The target was the Culicoides protein CSON004099: MVTYEELFAKIEAHINKADKTKERKVPYSYTFKLTKDGNVIKSYFIDLKNLTYKVGEHPADCTITLDHELMVKLGTGAMKAADALSQDLVSIEGKVELVMALETFIGQLNA

The starting binder was an antibody Fv: VH: QVQLQQSGSELVRPGASVKLSCKASGYDFKYFTMHWVKQRPGQGLEWIGTILPLLGSTYYDEKFKNKATLTVDTSSSTAFMQLSSLTSEDSAVYFCTRRGFAGSPGRTFYYWGQGTLVTVSA VL: QAVVTQESALTTSPGETVTLTCRSSTGEDALRPHVNWVQEKPDHFFTGLIGDATIRAPGVPARFSGSLIGHKAALTITGAQTEDESVYFCALRYNGQRVFGGGTKLTVL

The two are predicted to dock like this:
């Protein structure tokens, strides 16, 4: 089973390898607040516009709070963002469509 | 300031269909799930399903997936529920209700419509 | 499949502390963070009280608190008032669905 630490290590590697000369298909920044039993256990900042990666909470275009195992399901494509949103499984600060934009990034990550 | 205004009472015959409406105001309709709940006299509440207006995506309780159809019209900020093949078991008060999203303390069913009474009578 | 159980009725007096409980037939610990409490006043006037098991909705009086005790959720009213006479429902999340309890009628005499 992939852990959230493994998922975010893969995200960091993907960001570090990205071709900076290409137009960003997902030009937004995200803070992910990962929970276990309702308590935040880890946070990551992912800026897909500027291609930066940080551990911790940082101001972002969209802040998403969700269970750490759900994050793995979304990041591996085992669950769709639409289903997570429709089931109220995520807490969002920012525009809901930015969560849908992550499907494009997830596709790139798993290609 | 958030308001959910539901359509008026319905008296319908068995086997017919009915379409209930829930007009939302005071918030950006497309970004919040709308939920529907059934209340029969002397009984508790039954969750029917939810719709996210931005995407039109729906999720239903298994008991209602062949009974209820949830839709929205985002231009009018209105959610709809169609109930099909009506029987006396469908006689109830039906509510629309909205939950909160991130940035609000706790996520519960904060806002409720006034309810729509549906009576199925021969 | 899941059944959510609440006391059918409780009676208290003004100034007293009363606790309402909510339990899933499955007993799953994963249901605990998704507990919601709603209040129904006469003529189908519903309002949300508690989300995420413990968090008061904006504008809810401080006398209302939510907690998790063992395998059940609790709604405590500390210093009950006559206007607290209502029906209280809990809602749990189970397999992506929501399940309401049967409701507790609280009488304040």
């Amino acid at each position: 089973m992939v852990t959230y630490e493994e998922l975010f290590a893969k995200i960091e590697a993907h960001i570090n390898k990205a071709d900076k000369t290409k137009e960003r298909k997902v030009p937004y920044s995200y803070t992910f607040k990962l929970t276990k039993d309702g308590n935040v256990i880890k946070s990551y900042f992912i800026d897909l516009k500027n291609l930066t990666y940080k551990v911790g909470e940082h101001p972002a275009d969209c802040t998403i709070t969700l269970d750490h195992e759900l994050m793995v399901k979304l990041g591996t494509g085992a669950m769709k963002a639409a289903d997570a949103l429709s089931q109220d499984l995520v807490s969002i600060e920012g525009k809901v469509e930015l969560v849908m934009a992550l499907e494009t990034f997830i596709g790139q990550l798993n290609a | 300031q958030v308001q959910l205004q539901q359509s008026g009472s319905e008296l319908v015959r068995p086997g017919a269909s009915v379409k209930l409406s829930c007009k939302a105001s005071g918030y950006d309709f497309k970004y919040f799930t709308m939920h529907w709940v059934k209340q029969r006299p002397g009984q508790g509440l039954e969750w029917i399903g939810t719709i996210l207006p931005l995407l039109g995506s729906t999720y239903y309780d298994e008991k209602f997936k062949n009974k209820a159809t949830l839709t929205v019209d985002t231009s009018s900020s209105t959610a709809f529920m169609q109930l099909s093949s009506l029987t006396s078991e469908d006689s109830a008060v039906y509510f629309c209700t909205r939950r909160g999203f991130a940035g609000s303390p706790g996520r519960t069913f904060y806002y409720w419509g006034q309810g729509t009474l549906v009576t199925v009578s021969a | 499949q899941a059944v959510v159980t609440q006391e059918s009725a409780l009676t208290t007096s003004p100034g007293e502390t009363v606790t309402l409980t909510c339990r899933s037939s499955t007993g799953e610990d994963a249901l605990r963070p998704h507990v919601n409490w709603v209040q129904e006043k006469p003529d189908h006037f519903f309002t949300g009280l508690i989300g995420d098991a413990t968090i008061r909705a904006p504008g809810v009086p401080a006398r209302f608190s939510g907690s998790l005790i063992g395998h059940k959720a609790a709604l405590t009213i500390t210093g009950a008032q006559t206007e607290d006479e209502s029906v209280y429902f809990c809602a749990l999340r189970y397999n992506g669905q929501r399940v309401f309890g049967g409701g507790t009628k609280l009488t304040v005499l």

The site comprised helical target residues around Ala82 to Gln87 and Val96 to Met100, with a loop bearing Asp88 and a short strand between them. It offered hydrophobic surface flanked by acidic side chains. Numbering is sequential along each chain, and residues without a chain label belong to the target. All structures and binding effects were computed, and none was tested by experiment.

The first trial changed heavy-chain tyrosine 31 to aspartate, heavy-chain tyrosine 59 to tryptophan and light-chain arginine 98 to isoleucine. The old residues had contacted Val96 and Glu97, packed against Gln87, and formed a salt bridge with Asp88, respectively. The variant was predicted to bind more weakly than the starting design. No reliable pose emerged, although placing an acid near Glu97 and removing a charged partner of Asp88 were plausible costs.

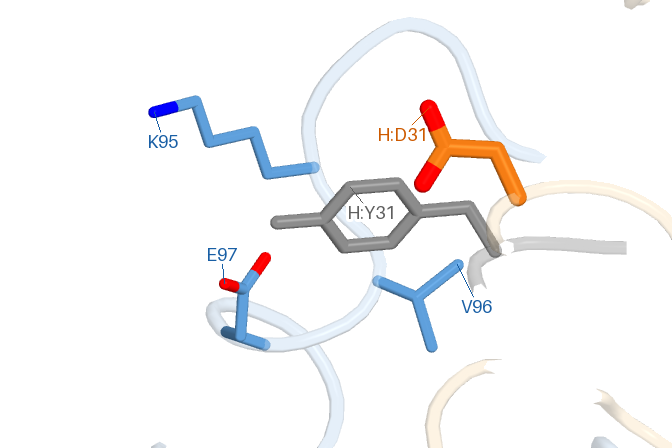
Heavy-chain tyrosine 31 to aspartate beside Lys95, Val96 and Glu97, with the old side chain gray, the new one orange and target residues blue. The close-ups each come from a single predicted structure, whose polar contacts are dashed; only those that persist from model to model count as bonds in the text.

The next trial swapped heavy-chain tyrosine 31 to histidine, heavy-chain leucine 55 to aspartate and heavy-chain arginine 99 to lysine. The tyrosine had hydrogen-bonded to Glu97, the leucine had rested on Ala82 and Met100, and the arginine had paired with Asp88. The modelled interaction became weaker. The pose was too uncertain to assign contacts, but aspartate probably suited the leucine's nonpolar surroundings poorly.

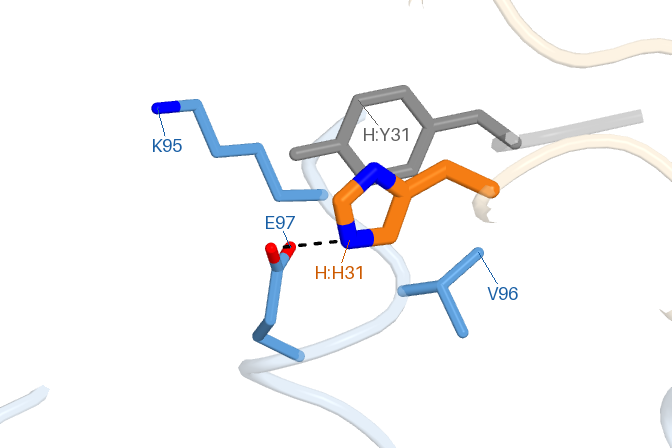
Heavy-chain tyrosine 31 to histidine, near Lys95, Val96 and Glu97.

The third trial combined heavy-chain leucine 55 to arginine, at the Ala82 and Met100 contact, with heavy-chain glycine 103 to serine, where the glycine had grazed Ile92 and Glu93. Predicted binding weakened, again without a dependable pose. Together, this trial and the previous one suggested that heavy-chain position 55 disfavored either charge, though neither isolated it.

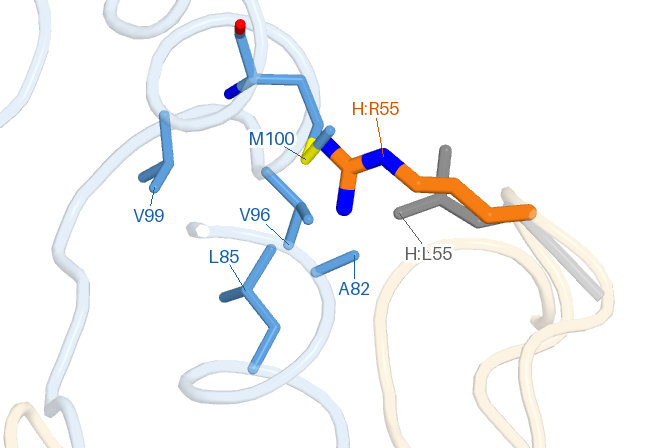
Heavy-chain leucine 55 to arginine, laid onto the earlier pose near Ala82, Leu85 and Met100.

The fourth trial made three heavy-chain swaps: leucine 54 to phenylalanine, serine 104 to asparagine and glycine 106 to asparagine. The leucine had only brushed Val96, and the others had no stable target contact. This design was predicted to bind much more tightly and became the parent, the basis for subsequent swaps. The new ring packed against Glu97 and Met100, while neither asparagine engaged the target. Heavy-chain Phe101 gained packing with Leu85 and backbone hydrogen bonds to Ser91 and Ile92, although heavy-chain Thr33 and His35 lost their bonds to Asp88. The larger ring may have filled a gap, but the asparagines could also have reshaped their loop.

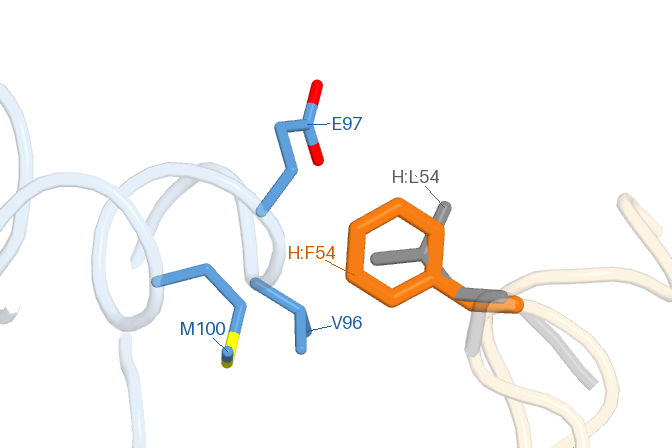
Heavy-chain leucine 54 to phenylalanine, with Val96, Glu97 and Met100.

The fifth trial, also confined to the heavy chain, changed phenylalanine 32 to arginine, leucine 52 to phenylalanine and glycine 56 to leucine. Of these, only the old leucine had consistently touched the target, at Leu85. The modelled interaction grew stronger, and the variant became the parent. In a shifted pose, heavy-chain Phe52 spanned Leu85, Ser86 and Val96, and heavy-chain Tyr31 gained contacts from Lys95 to Glu97, while packing against Met100 was lost. Bridging the two helical segments was a plausible benefit, though indirect effects of the other swaps remained possible.

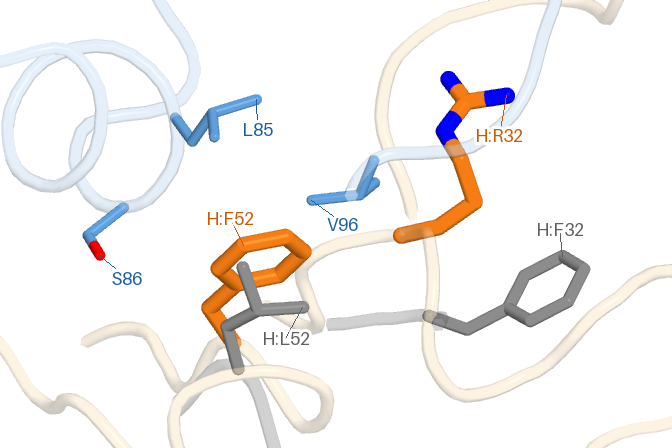
Heavy-chain leucine 52 to phenylalanine and phenylalanine 32 to arginine, with Leu85, Ser86 and Val96.

The sixth trial introduced the heavy-chain swaps tyrosine 31 to arginine, proline 105 to alanine and arginine 107 to tyrosine. The old tyrosine had lain across Lys95 to Glu97, the proline had skimmed Thr65, and the arginine had hydrogen-bonded to the Leu89 backbone. Binding was predicted to be much weaker. Heavy-chain Arg31 formed a salt bridge with Glu97, but heavy-chain Tyr107 found no lasting contact and the pose moved. The new charge pair apparently could not offset the hydrogen bonds lost to Leu89, Asp37 and Gln87.

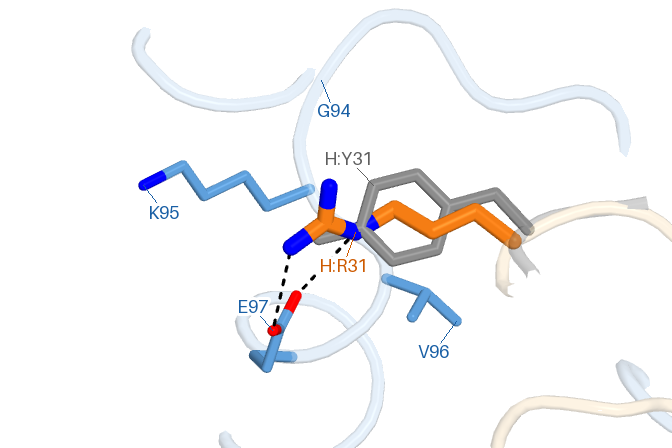
Heavy-chain tyrosine 31 to arginine, alongside Gly94 to Glu97.

The seventh trial paired heavy-chain tyrosine 59 to leucine with light-chain arginine 93 to lysine. The tyrosine had covered Ser86 and Gln87, while the arginine had hydrogen-bonded to Gln87 and leaned on Leu89. The modelled interaction weakened. The leucine made no persistent contact and the lysine only marginal ones, suggesting that both shorter side chains lacked the necessary reach.

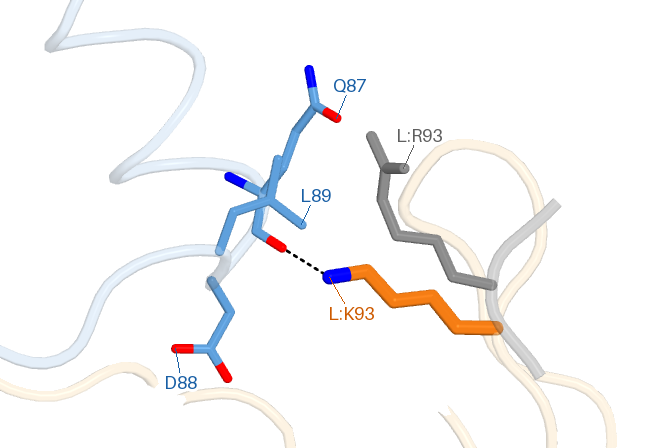
Light-chain arginine 93 to lysine, with Gln87, Asp88 and Leu89.

The eighth trial changed heavy-chain serine 57 to arginine and light-chain arginine 32 to tyrosine. The serine had hydrogen-bonded to Ser86, and the arginine had just reached Asp37. Predicted binding was essentially unchanged, so the parent was kept. Heavy-chain Arg57 packed against Ala82 and Ser86 and formed a salt bridge with Asp83, gains that may have been cancelled by losing the serine's hydrogen bond and light-chain contacts with Asp37.

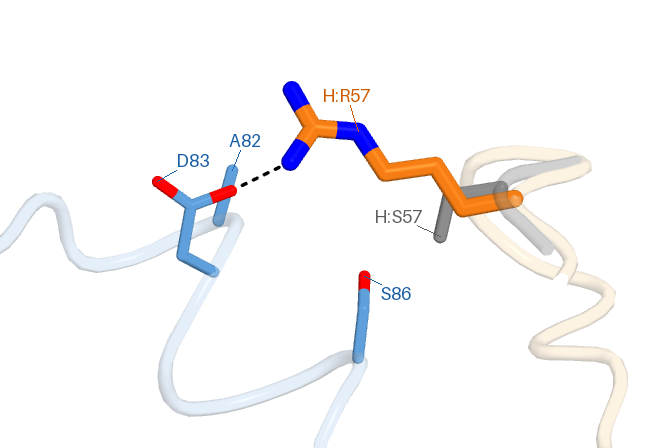
Heavy-chain serine 57 to arginine, near Ala82, Asp83 and Ser86.

The ninth trial combined heavy-chain phenylalanine 54 to leucine, heavy-chain leucine 55 to tyrosine and light-chain arginine 32 to lysine. The phenylalanine had met Val96 and Glu97, the leucine Ala82, and the arginine, faintly, Asp37. The variant was predicted to bind much more weakly. Both new heavy-chain residues reached Met100, but the pose shifted, heavy-chain Tyr31 lost its bond to Glu97, and heavy-chain Phe52 left Val96. Contact with Met100 thus seemed a poor substitute for aromatic packing around Val96.

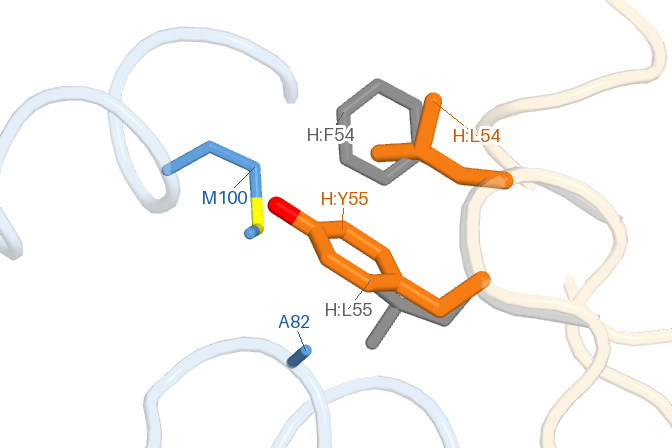
Heavy-chain leucine 55 to tyrosine and phenylalanine 54 to leucine near Ala82 and Met100, with the old binder laid onto the new pose.

The tenth trial swapped heavy-chain tyrosine 59 to aspartate, at the Ser86 and Gln87 contact, and heavy-chain asparagine 104 to glutamine, at a glancing contact with Ser91. Modelled binding became weaker. The glutamine behaved like its predecessor, but the aspartate did not engage the target, and heavy-chain Ser57 lost its bond to Ser86. As with leucine at this position, the missing ring was a likely cause.

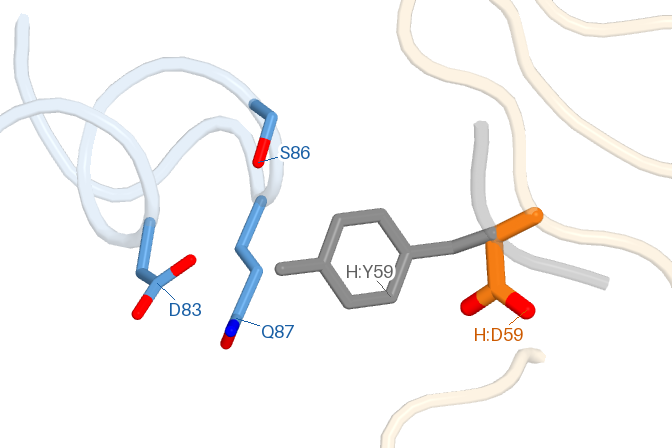
Heavy-chain tyrosine 59 to aspartate, with Asp83, Ser86 and Gln87.

In the eleventh trial, the heavy-chain swaps were tyrosine 31 to valine, arginine 99 to isoleucine and glycine 103 to alanine. The old residues had covered Lys95 to Glu97, paired with Asp88 and grazed Glu93, respectively. The design was predicted to bind more weakly. Valine retained only Val96, isoleucine packed against Asp88 without a salt bridge, and alanine met Glu93. Losing the tyrosine's broad contact may have mattered, but its effect could not be separated from the others.

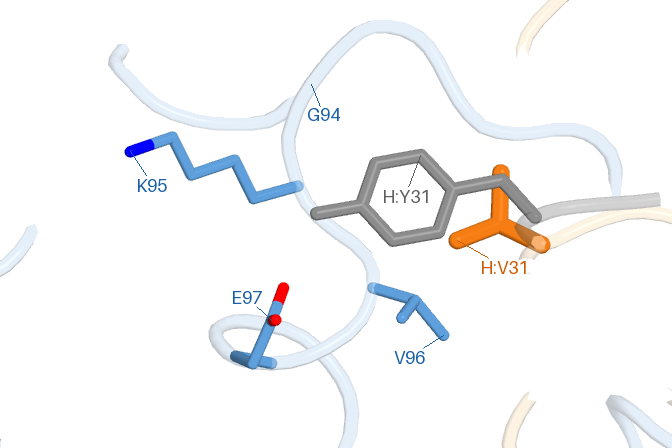
Heavy-chain tyrosine 31 to valine, beside Gly94 to Glu97.

The twelfth trial changed heavy-chain phenylalanine 52 to leucine and light-chain arginine 98 to tryptophan. The phenylalanine had spanned Leu85, Ser86 and Val96, and the arginine had hydrogen-bonded to the Gln87 backbone. The modelled interaction became much weaker. Leucine fell short of Val96, and tryptophan found no stable partner, so the design probably suffered from losing a hydrophobic bridge and a polar anchor together.

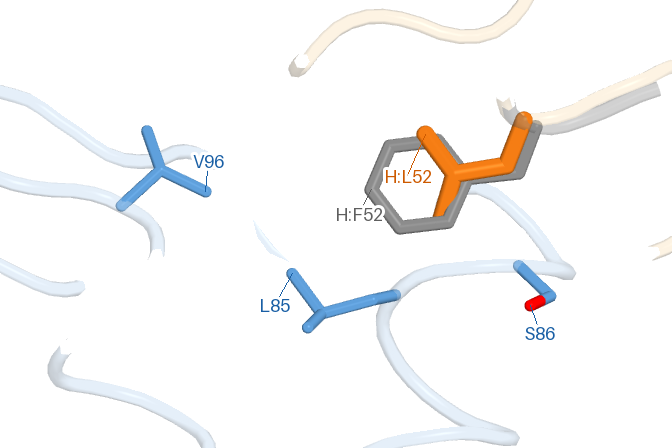
Heavy-chain phenylalanine 52 to leucine, with Leu85, Ser86 and Val96.

The thirteenth trial joined heavy-chain tyrosine 31 to histidine with two light-chain swaps, arginine 32 to tyrosine and arginine 98 to tyrosine. The old residues had respectively covered Lys95 to Glu97, brushed Asp37 and bonded to the Gln87 backbone. Weaker binding was predicted. Histidine kept Lys95 and Val96 but lost Glu97, and neither new tyrosine made substantial contact. The missing hydrogen bonds to Glu97 and Gln87 offered a likely explanation.

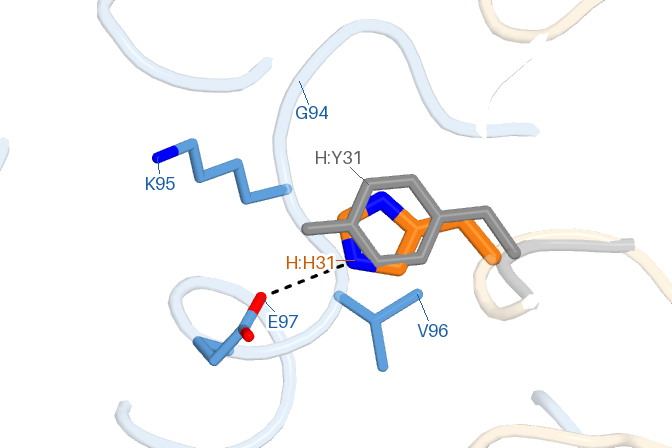
Heavy-chain tyrosine 31 to histidine, alongside Gly94 to Glu97.

The fourteenth trial swapped heavy-chain lysine 30 to threonine and heavy-chain serine 57 to threonine. The lysine had lightly touched Glu97, and the serine had hydrogen-bonded to Ser86. The variant was predicted to bind more tightly and became the parent. Heavy-chain Thr57 preserved that bond, while heavy-chain Thr30 had no regular contact. Light-chain Asp52 gained packing against Gly38, and heavy-chain Arg107 lost its bond to Leu89. These contacts did not clearly explain the improvement.

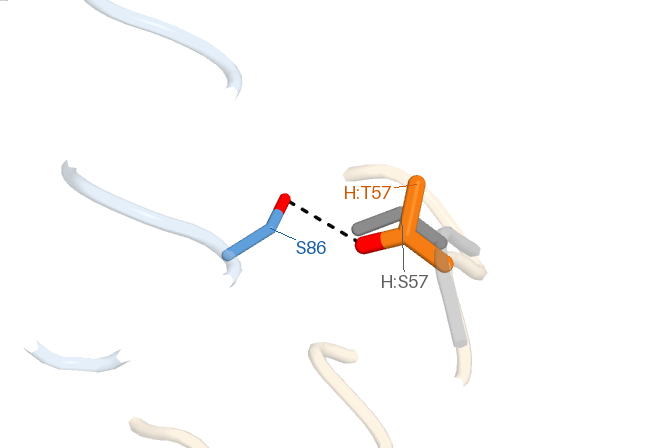
Heavy-chain serine 57 to threonine, next to Ser86.

The fifteenth trial changed heavy-chain arginine 99 to leucine and heavy-chain proline 105 to glycine. The arginine had formed a salt bridge with Asp88, and the proline a backbone hydrogen bond with Ser91. The modelled interaction strengthened, giving a new parent. Both interactions disappeared, yet leucine still packed against Asp88, and heavy-chain Tyr59 replaced light-chain Arg93 as a hydrogen-bond partner of Gln87. With light-chain Arg98 available to Asp88, a second arginine may have been dispensable, or glycine may have relaxed the loop.

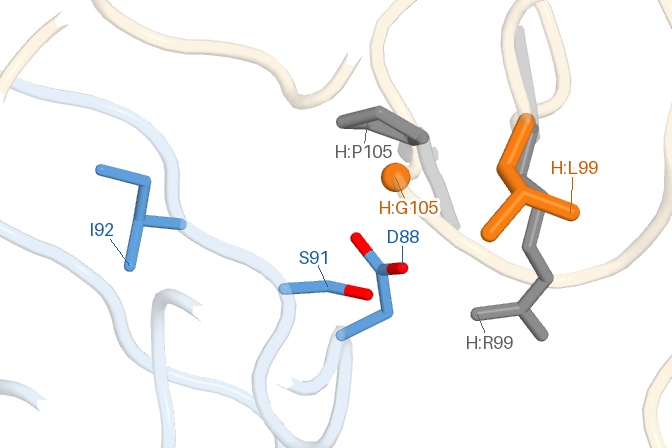
Heavy-chain proline 105 to glycine and arginine 99 to leucine, with Asp88, Ser91 and Ile92.

The sixteenth trial swapped heavy-chain phenylalanine 54 to tyrosine, at the Val96 and Glu97 contact, and heavy-chain leucine 99 to arginine, against Asp88. The design was predicted to bind more weakly. Tyrosine kept the same packing partners, and the arginine regained its salt bridge, but light-chain Arg98 exchanged its own bridge to Asp88 for a bond to the Gln87 backbone. The arginines may have competed for one carboxylate, although a cost from the added hydroxyl could not be excluded.

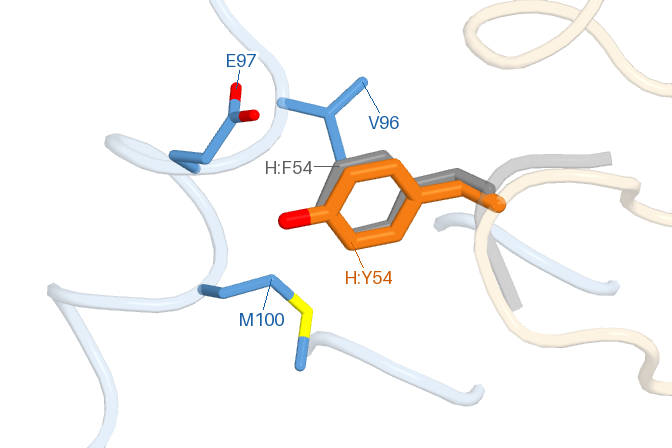
Heavy-chain phenylalanine 54 to tyrosine, near Val96, Glu97 and Met100.

The best design overall came from the fifteenth trial and also carried the swaps of the fourth, fifth and fourteenth. It had a confidently modelled interface and was predicted to bind much more tightly than the starting binder: VH: QVQLQQSGSELVRPGASVKLSCKASGYDFTYRTMHWVKQRPGQGLEWIGTIFPFLLTTYYDEKFKNKATLTVDTSSSTAFMQLSSLTSEDSAVYFCTRLGFAGNGNRTFYYWGQGTLVTVSA VL: QAVVTQESALTTSPGETVTLTCRSSTGEDALRPHVNWVQEKPDHFFTGLIGDATIRAPGVPARFSGSLIGHKAALTITGAQTEDESVYFCALRYNGQRVFGGGTKLTVL

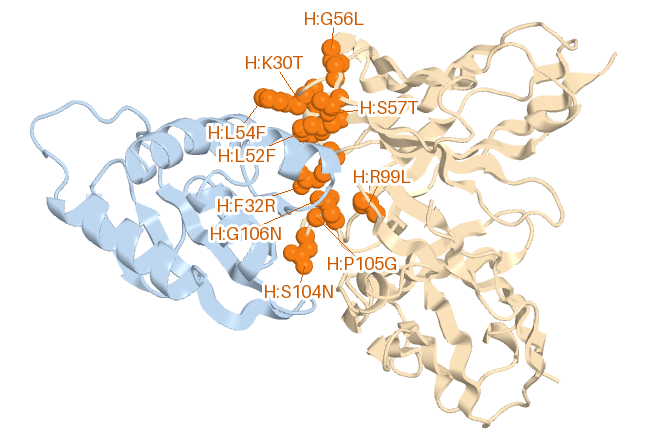
The final complex, with the target pale blue, the binder pale orange and side chains that differ from the start as orange spheres.

The predictions favored aromatic coverage of the target's helical segments: heavy-chain Phe52 between Leu85 and Val96, heavy-chain Phe54 against Val96 and Glu97, and heavy-chain Tyr31 and Tyr59, which combined packing with hydrogen bonds to Glu97 and Gln87. Nonpolar heavy-chain Leu55 suited Ala82, and the small hydroxyl-bearing heavy-chain Thr57 suited Ser86. Asp88 was best accommodated by a salt bridge from light-chain Arg98, hydrogen bonds from heavy-chain Thr33 and His35, and packing from heavy-chain Leu99, while light-chain Arg93 covered Leu89. Designs were predicted to bind more weakly when they shrank those aromatic residues, charged heavy-chain position 55 or replaced light-chain Arg93 or Arg98, and a new salt bridge was no guarantee of improvement. Because every trial combined swaps, these preferences remained inferences about the individual positions.